Q: The target is a bacterial nitroreductase, and the binder is a 68-residue minibinder.

Target: MAEGNYVKADLTLLGKDHIHAYQDTDGEVGYLWNGVPTLLLTTVGRRTGARRTTALIFARDGDDYLVVASTGGSPRDPDWYLNLSANPAVEIQVRAQHLQVVARTASDDEKPRLWKIVTDVWPNYDLYQSRTTRRIPVVVLSPA

Starting binder: LKAELESILAKYEADSSNPVSVDVDLDSLVITVKNAEEFFKEYLGGSKKLGNFVLKEITKDQVVFEDQ

Predicted structure:
């Protein structure tokens, strides 16, 4: 198990409470979580058509945003990843900015470079990958 | 949720001498322990909720909660 840059999670503000604080304050509360930047991703439920908003750590690659479908190394993809795979035209909020973006899963060729970018922001992704045989996707969000 | 969960984790580590990690992927809370079924039953009291998070899965070594 890779233990180099493990970062302990801050349990103070999580889940819907994090999302609501982010929305209410345009990210003044919630943008930095555990000292790292986060965004809100809104996807359309693949079965229900309902909008679902999730807070995610992100990194930047030029004009693109990178998010990781890690689920802490559990064996299943998170619902937000399944939703955006079915409907890749999604919306993000970064602080006060709301952006329409198009999602894609990083190809095998580009993933090693992008993996370094996201692990520089949140080193725990290496630990999460070591816990599962699932190849943890990196999602590229490009402004529409 | 923080104070309660930290107390439970400290008790587990003290009782078992086994490490525990808590990993948050913002919409999921994943507790990694040596024996997840035991941890769920004996330390979480079989509770299917932690704050706004709902139990989704118990594997050999993980108890997985997701925010609904």
């Amino acid at each position: 198990m890779a233990e180099g840059n493990y970062v302990k999670a801050d349990l103070t503000l999580l889940g819907k409470d994090h999302i609501h604080a982010y929305q209410d304050t345009d990210g003044e509360v919630g943008y930095l979580w555990n000292g790292v930047p986060t965004l809100l991703l809104t996807t359309v439920g693949r079965r229900t058509g309902a909008r679902r908003t999730t807070a995610l750590i992100f990194a930047r690659d030029g004009d693109d945003y990178l998010v990781v479908a890690s689920t802490g190394g559990s064996p299943r993809d998170p619902d937000w990843y399944l939703n955006l795979s079915a409907n890749p035209a999604v919306e993000i909020q970064v602080r006060a900015q709301h952006l329409q973006v198009v999602a894609r899963t990083a190809s095998d060729d580009e993933k090693p470079r992008l993996w370094k970018i996201v692990t520089d922001v949140w080193p725990n992704y290496d630990l999460y990958q070591s816990r599962t045989t699932r190849r943890i996707p990196v999602v590229v969000l490009s402004p529409a | 949720l923080k104070a309660e969960l930290e107390s439970i984790l400290a008790k587990y580590e003290a009782d078992s001498s086994n490490p525990v990690s808590v990993d948050v992927d913002l919409d999921s809370l994943v507790i990694t322990v040596k024996n997840a079924e035991e941890f769920f039953k004996e330390y979480l009291g079989g509770s299917k909720k932690l704050g706004n998070f709902v139990l989704k899965e118990i594997t050999k070594d993980q108890v997985v909660f997701e925010d609904q």

A: All structures and binding effects discussed here are computed predictions, not measurements.

Q: In the first trial, is S21F predicted to improve the binder's affinity?

A: No, predicted affinity is steady. Ser21, on the binder's first strand, hydrogen-bonds to target Arg131. Phenylalanine cannot make that bond, but the variant has no reliable modelled placement, so any compensation is unknown. The starting design remains the running best.

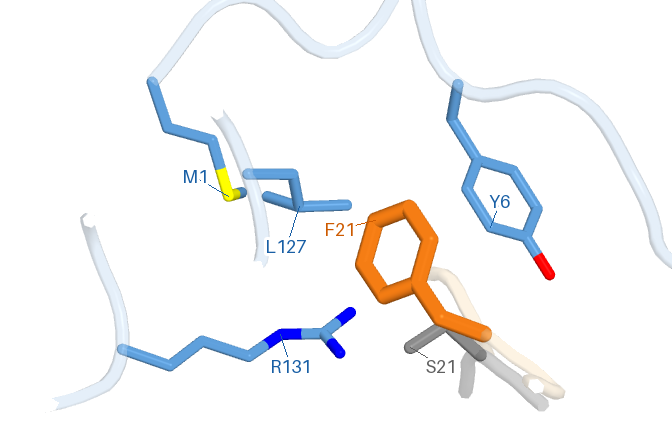
S21F beside target Tyr6 and Arg131, with the old side chain gray, the new one orange and target residues blue. The close-ups each come from a single predicted structure, whose polar contacts are dashed; the discussion ignores those that don't recur across predictions.

Q: How does D67N rate as a change to binding?

A: Harmful, most likely, so it is dropped. Binder loop residue Asp67 rests against target Gly15 and Lys16, hydrogen-bonding to the Lys16 backbone and, through its own backbone, to Arg52. The variant's position is uncertain. Asparagine is similar in size but neutral, so negative charge may matter near these basic residues.

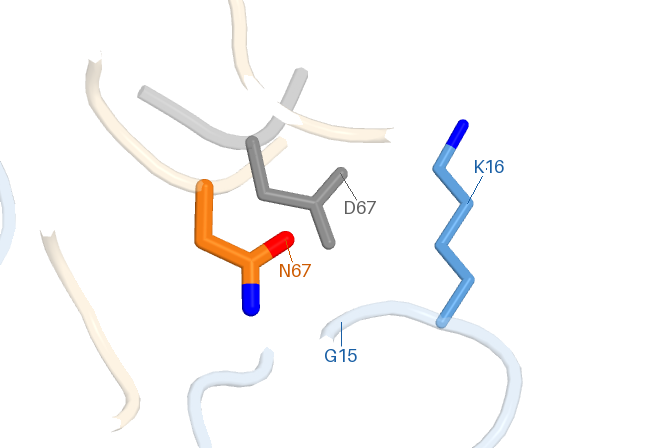
D67N with target Gly15 and Lys16.

Q: What is the expected outcome of E57Y relative to the running best?

A: Likely improved. Glu57, on the binder's third strand, lies against target Pro75 and Arg76 and forms a salt bridge with the latter. Tyrosine gives up that bridge but lies along Ser74, Pro75 and Arg76, hydrogen-bonding to Ser74 and the Arg76 backbone. A broad ring with a polar tip seems to suit this loop. Although binder Ser21 loses its bond to target Arg131, E57Y is carried forward.

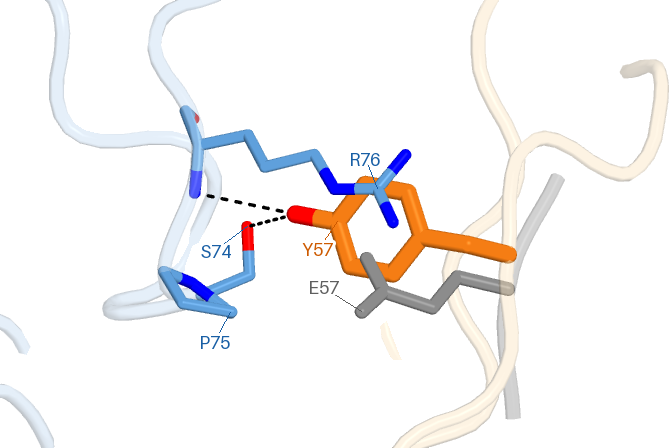
E57Y with target Ser74, Pro75 and Arg76.

Q: Does a variant with D23S and Y57E outperform the running best?

A: No, it is predicted to underperform badly. Asp23, on the binder's first strand, hydrogen-bonds to target Tyr6, touches Tyr128 and forms a salt bridge with Arg131. Serine is shorter and uncharged, while Y57E undoes the previous gain. No dependable arrangement emerges and the separate costs are unclear. Neither is kept.

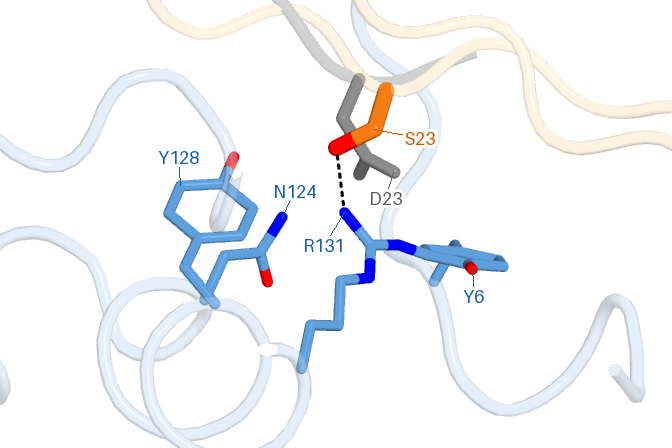
D23S among target Tyr6, Asn124, Tyr128 and Arg131.

Q: Is the F53T variant predicted to be the better binder?

A: No, predicted far worse, and it is discarded. Binder loop residue Phe53 sits against target Leu14 and Gly15. Small, polar threonine probably cannot cover that patch as the ring does, though the model cannot place this variant with confidence.

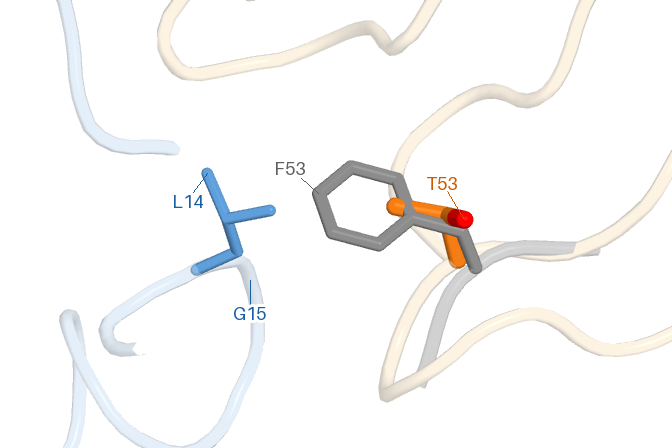
F53T next to target Leu14 and Gly15.

Q: Could D25M cost the binder some of its grip?

A: Yes, the predicted grip loosens. Asp25, on the binder's first strand, hydrogen-bonds to target Ser70 and the Thr71 backbone, and touches Thr71 and Tyr128. The variant's geometry is unresolved, but methionine is a poor hydrogen-bond acceptor and would presumably leave those polar groups without a partner. Asp25 stays.

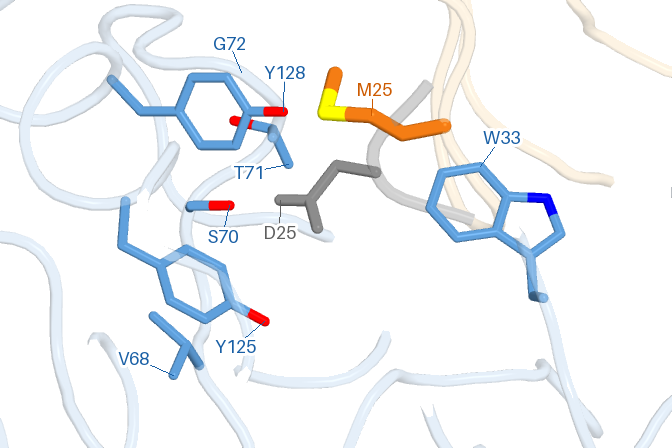
D25M near target Ser70, Thr71, Gly72 and Tyr128.

Q: Do L26I and D67I together improve affinity?

A: No, predicted affinity drops. Binder loop residue Leu26 nestles among target His18, Trp33, Thr38, Ala55, Leu56 and Ile57. Isoleucine branches closer to the backbone and may fit there differently; at position 67 it removes the charge and the side chain's hydrogen bonding. With no trustworthy model of the complex, either could be responsible, and both are dropped.

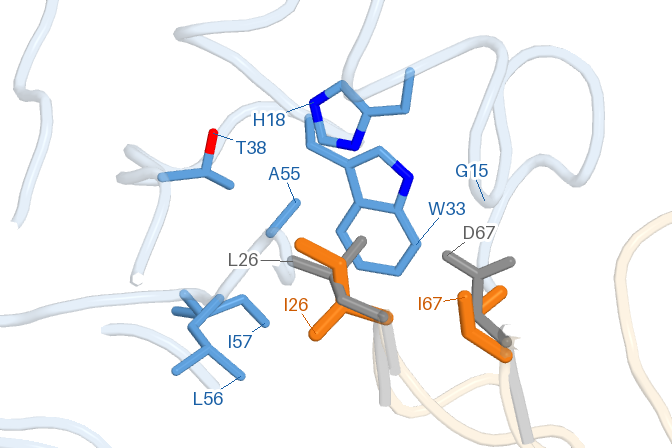
L26I and D67I with target Gly15, His18, Trp33 and Leu56.

Q: How would you rate D23E?

A: Very harmful, most likely, so Asp23 stays. Glutamate keeps the charge that pairs with target Arg131 but adds one carbon. The variant finds no convincing placement. I infer that fitting among target Tyr6, Tyr128 and Arg131 takes aspartate's particular reach as well as its charge.

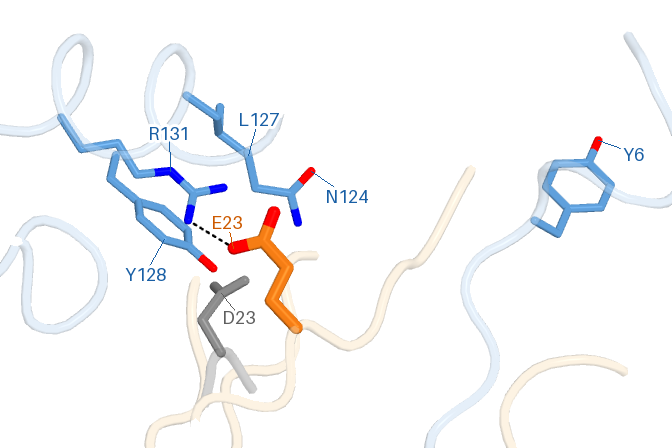
D23E among target Tyr6, Tyr128 and Arg131.

Q: What is expected of L26K with F53W, relative to the running best?

A: Likely impaired. Lysine would bring a charge into the largely nonpolar target pocket around binder Leu26, and tryptophan a bulkier ring to target Leu14 and Gly15. Either might be awkward, but the new contacts cannot be read reliably and the effects cannot be separated. Neither is carried forward.

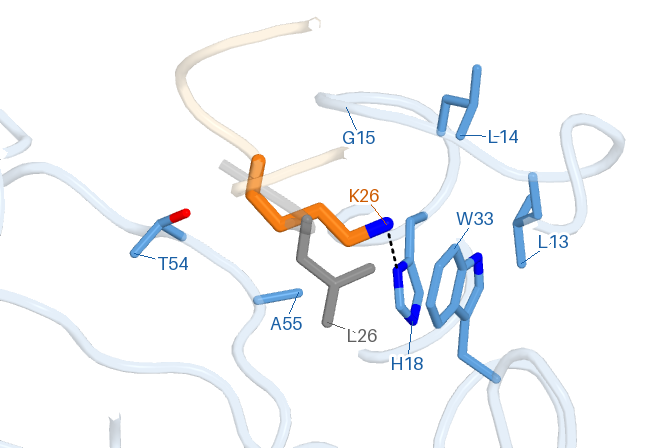
L26K near target His18, Trp33, Thr54 and Ala55.

Q: Does the D27N variant outperform the running best?

A: Yes, it is predicted to. Binder loop residue Asp27 touches and hydrogen-bonds to target Trp80. Asparagine stays against Trp80 but bonds to Thr54 instead, perhaps helped by an amide that can donate as well as accept. Binder Glu66 gains contact with target Pro78 and the Asp79 backbone, while binder Val24 and Asp25 stop pressing on target Leu14 and Thr71, respectively. D27N joins the running best.

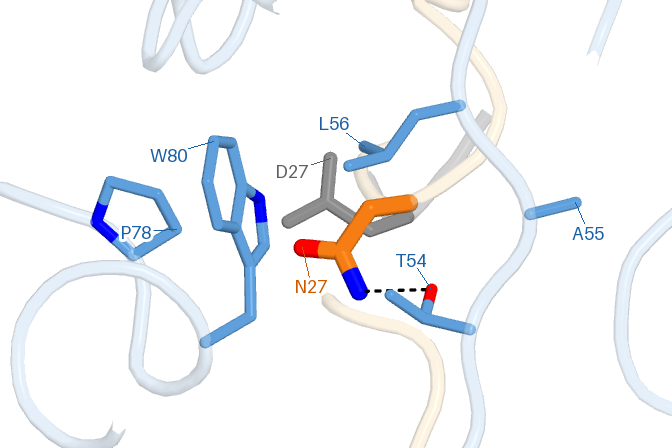
D27N with target Thr54 and Trp80.

Q: Is E66R predicted to make a better binder?

A: No, predicted far worse. Glu66, on the binder's fourth strand, sits near the like charge of target Asp79, so reversal might look attractive. But it also touches Pro78 and bonds to the Asp79 backbone. Arginine may forfeit those contacts or be repelled by target Arg76; the structure is too uncertain to say. Glu66 stays.

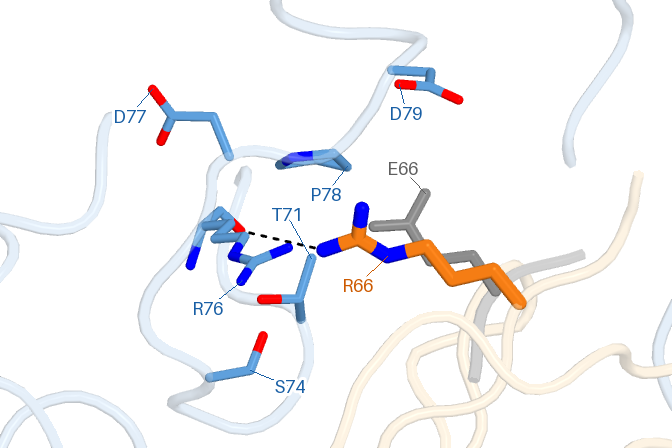
E66R near target Arg76, Pro78 and Asp79.

Q: Could L26G cost the binder some grip?

A: No, the predicted grip tightens, and L26G is kept. Glycine abandons leucine's pocket and only grazes target Thr54, Ala55 and Leu56. Along the binder's first strand, Ser21 regains its bond to target Arg131, Asp23 bonds to Tyr128 and Val24 returns to Leu14. Binder Asn27, Ser28 and Asn52 lose contact with target Trp80, Thr71 and Lys16, respectively. A more flexible loop may let the strand settle better, though the local contacts alone do not explain the gain.

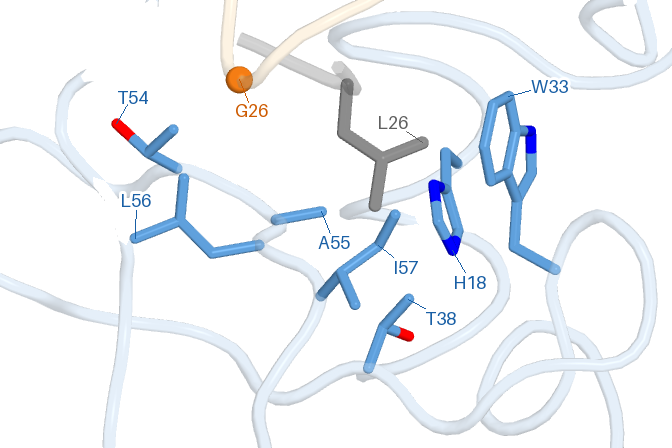
L26G with target His18, Trp33, Thr54, Ala55 and Leu56.

Q: Does F53I improve affinity?

A: No, predicted affinity drops sharply. Isoleucine is hydrophobic, yet it makes no lasting target contact where Phe53 reaches Leu14. New contacts from binder Val22 to target Leu11 and binder Tyr57 to target Ser74 do not compensate. Together with the threonine result, this suggests a need for a ring's reach and shape. Phe53 stays.

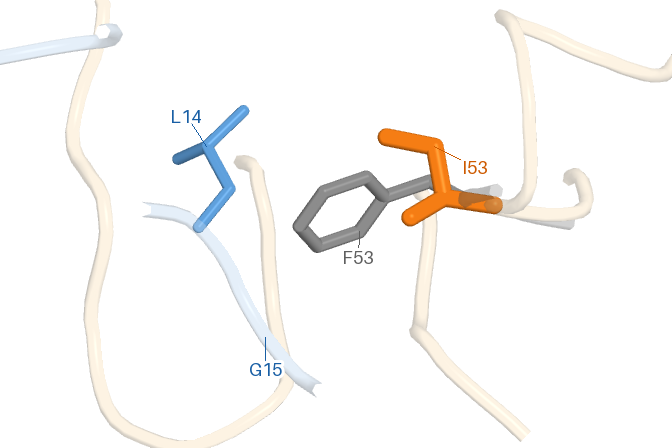
F53I beside target Leu14 and Gly15.

Q: How do F53Y and Y57G rate together?

A: Neutral, most likely, so neither is adopted. Tyr53 keeps the contact with target Leu14, consistent with a preference for a ring. Gly57 loses the bond to target Ser74 and the contacts with Pro75 and Arg76, with no evident net penalty. The substitutions might offset each other, or Tyr57's earlier advantage might have come partly from removing glutamate.

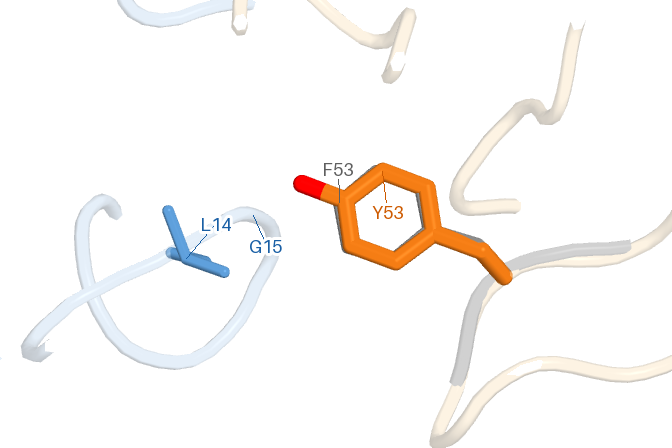
F53Y beside target Leu14 and Gly15.

Q: What is the expected outcome of T32Q with Q62N?

A: Likely much impaired, and both are dropped. On the binder's second strand, Gln32 touches and hydrogen-bonds to target Arg131 just as threonine does. On the fourth, the shorter Asn62 still touches target Ser74 but loses glutamine's bond to the Gly72 backbone. That bond is a plausible cause, although neither substitution is tested alone.

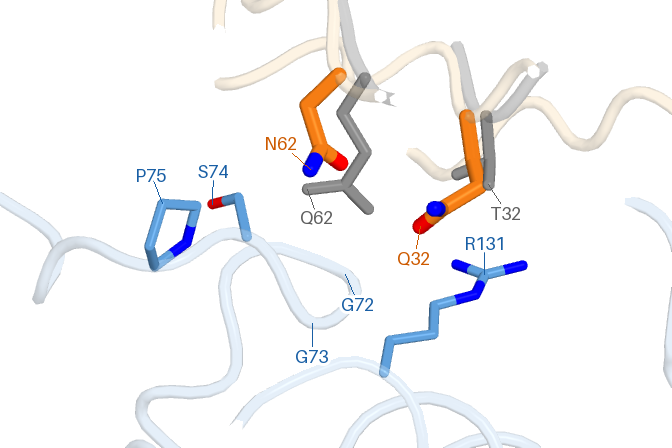
T32Q and Q62N with target Gly72, Ser74 and Arg131.

Q: Does the Q68N variant outperform the running best?

A: No, they are predicted to perform alike. Gln68, the binder's C-terminal residue, only brushes target Lys16 and Arg52. Asn68 bonds to Lys16 through its backbone, which needs no particular side chain and may be worth little at a mobile chain end. Gln68 stays.

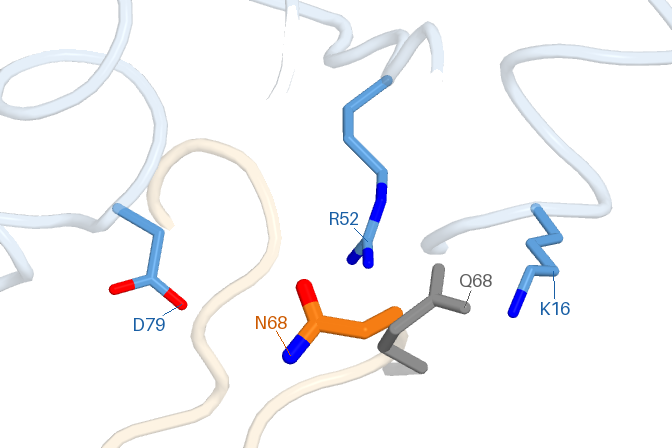
Q68N near target Lys16, Arg52 and Asp79.

Q: Is the D67E variant predicted to bind better?

A: No, predicted comparable, so Asp67 stays. Glutamate preserves the contacts with target Gly15 and Lys16, including the hydrogen bond, and adds one from its backbone to Arg52. Meanwhile, binder Asn27 loses hold of target Thr54. Given the asparagine result, charge seems to matter more than length at position 67.

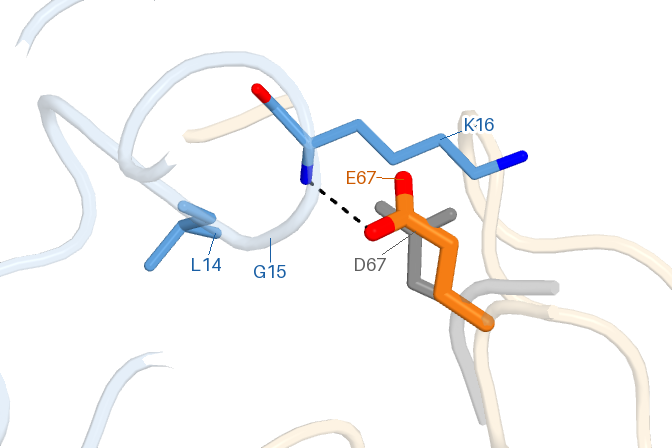
D67E with target Leu14, Gly15 and Lys16.

Q: Could S21F with K56M cost the binder some grip?

A: No, the predicted grip tightens, and both are kept. Phe21 trades serine's bond to target Arg131 for contact with Glu3 and Tyr6. On the binder's third strand, Lys56 scarcely reaches target Asp79, and Met56 has no consistent target partner. The ring's new contacts could explain the gain, but S21F alone was predicted neutral in the starting design, so K56M or the intervening substitutions may contribute.

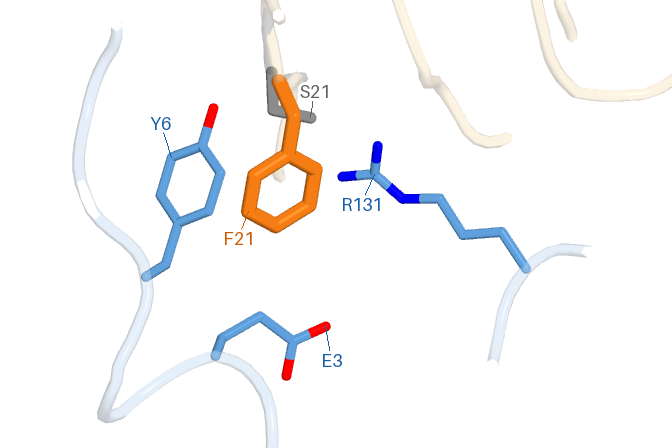
S21F with target Glu3, Tyr6 and Arg131.

Q: Which design is best overall?

A: The one carrying S21F, L26G, D27N, K56M and E57Y. It is predicted to bind far better than the start, with a confidently modelled interface.

Final binder: LKAELESILAKYEADSSNPVFVDVDGNSLVITVKNAEEFFKEYLGGSKKLGNFVLMYITKDQVVFEDQ

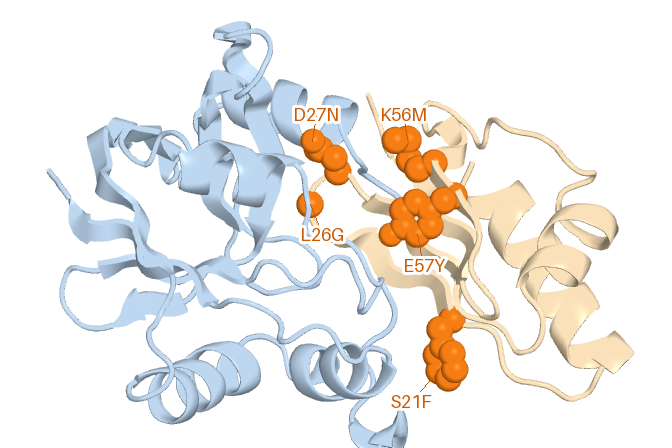
The final complex, with the target pale blue, the binder pale orange and side chains that differ from the start as orange spheres.

Q: What does this target want from a binder?

A: The predictions favor an interface built on the binder's first strand: Asp23 against target Tyr6, Tyr128 and Arg131, hydrophobic Val24 against Ala9, Leu14 and Trp33, and Asp25 bonding to the loop from Ser70 to Gly72. In the adjoining binder loop, they favor glycine at 26 and a neutral amide at 27, beside target Thr54.

They also favor phenylalanine, or possibly tyrosine, at binder position 53 against target Leu14, and an acidic side chain at 67 near target Lys16. Tyr57 suits the target loop from Ser74 to Arg76 but may not be essential, and Phe21 is supported only alongside Met56. Binder Thr32 and Gln62, which bond to target Arg131 and Gly72, are best retained.

The predictions argue against lengthening binder Asp23, putting methionine at 25, replacing the ring at 53 with a smaller branched side chain, reversing the charge at 66 or neutralizing it at 67.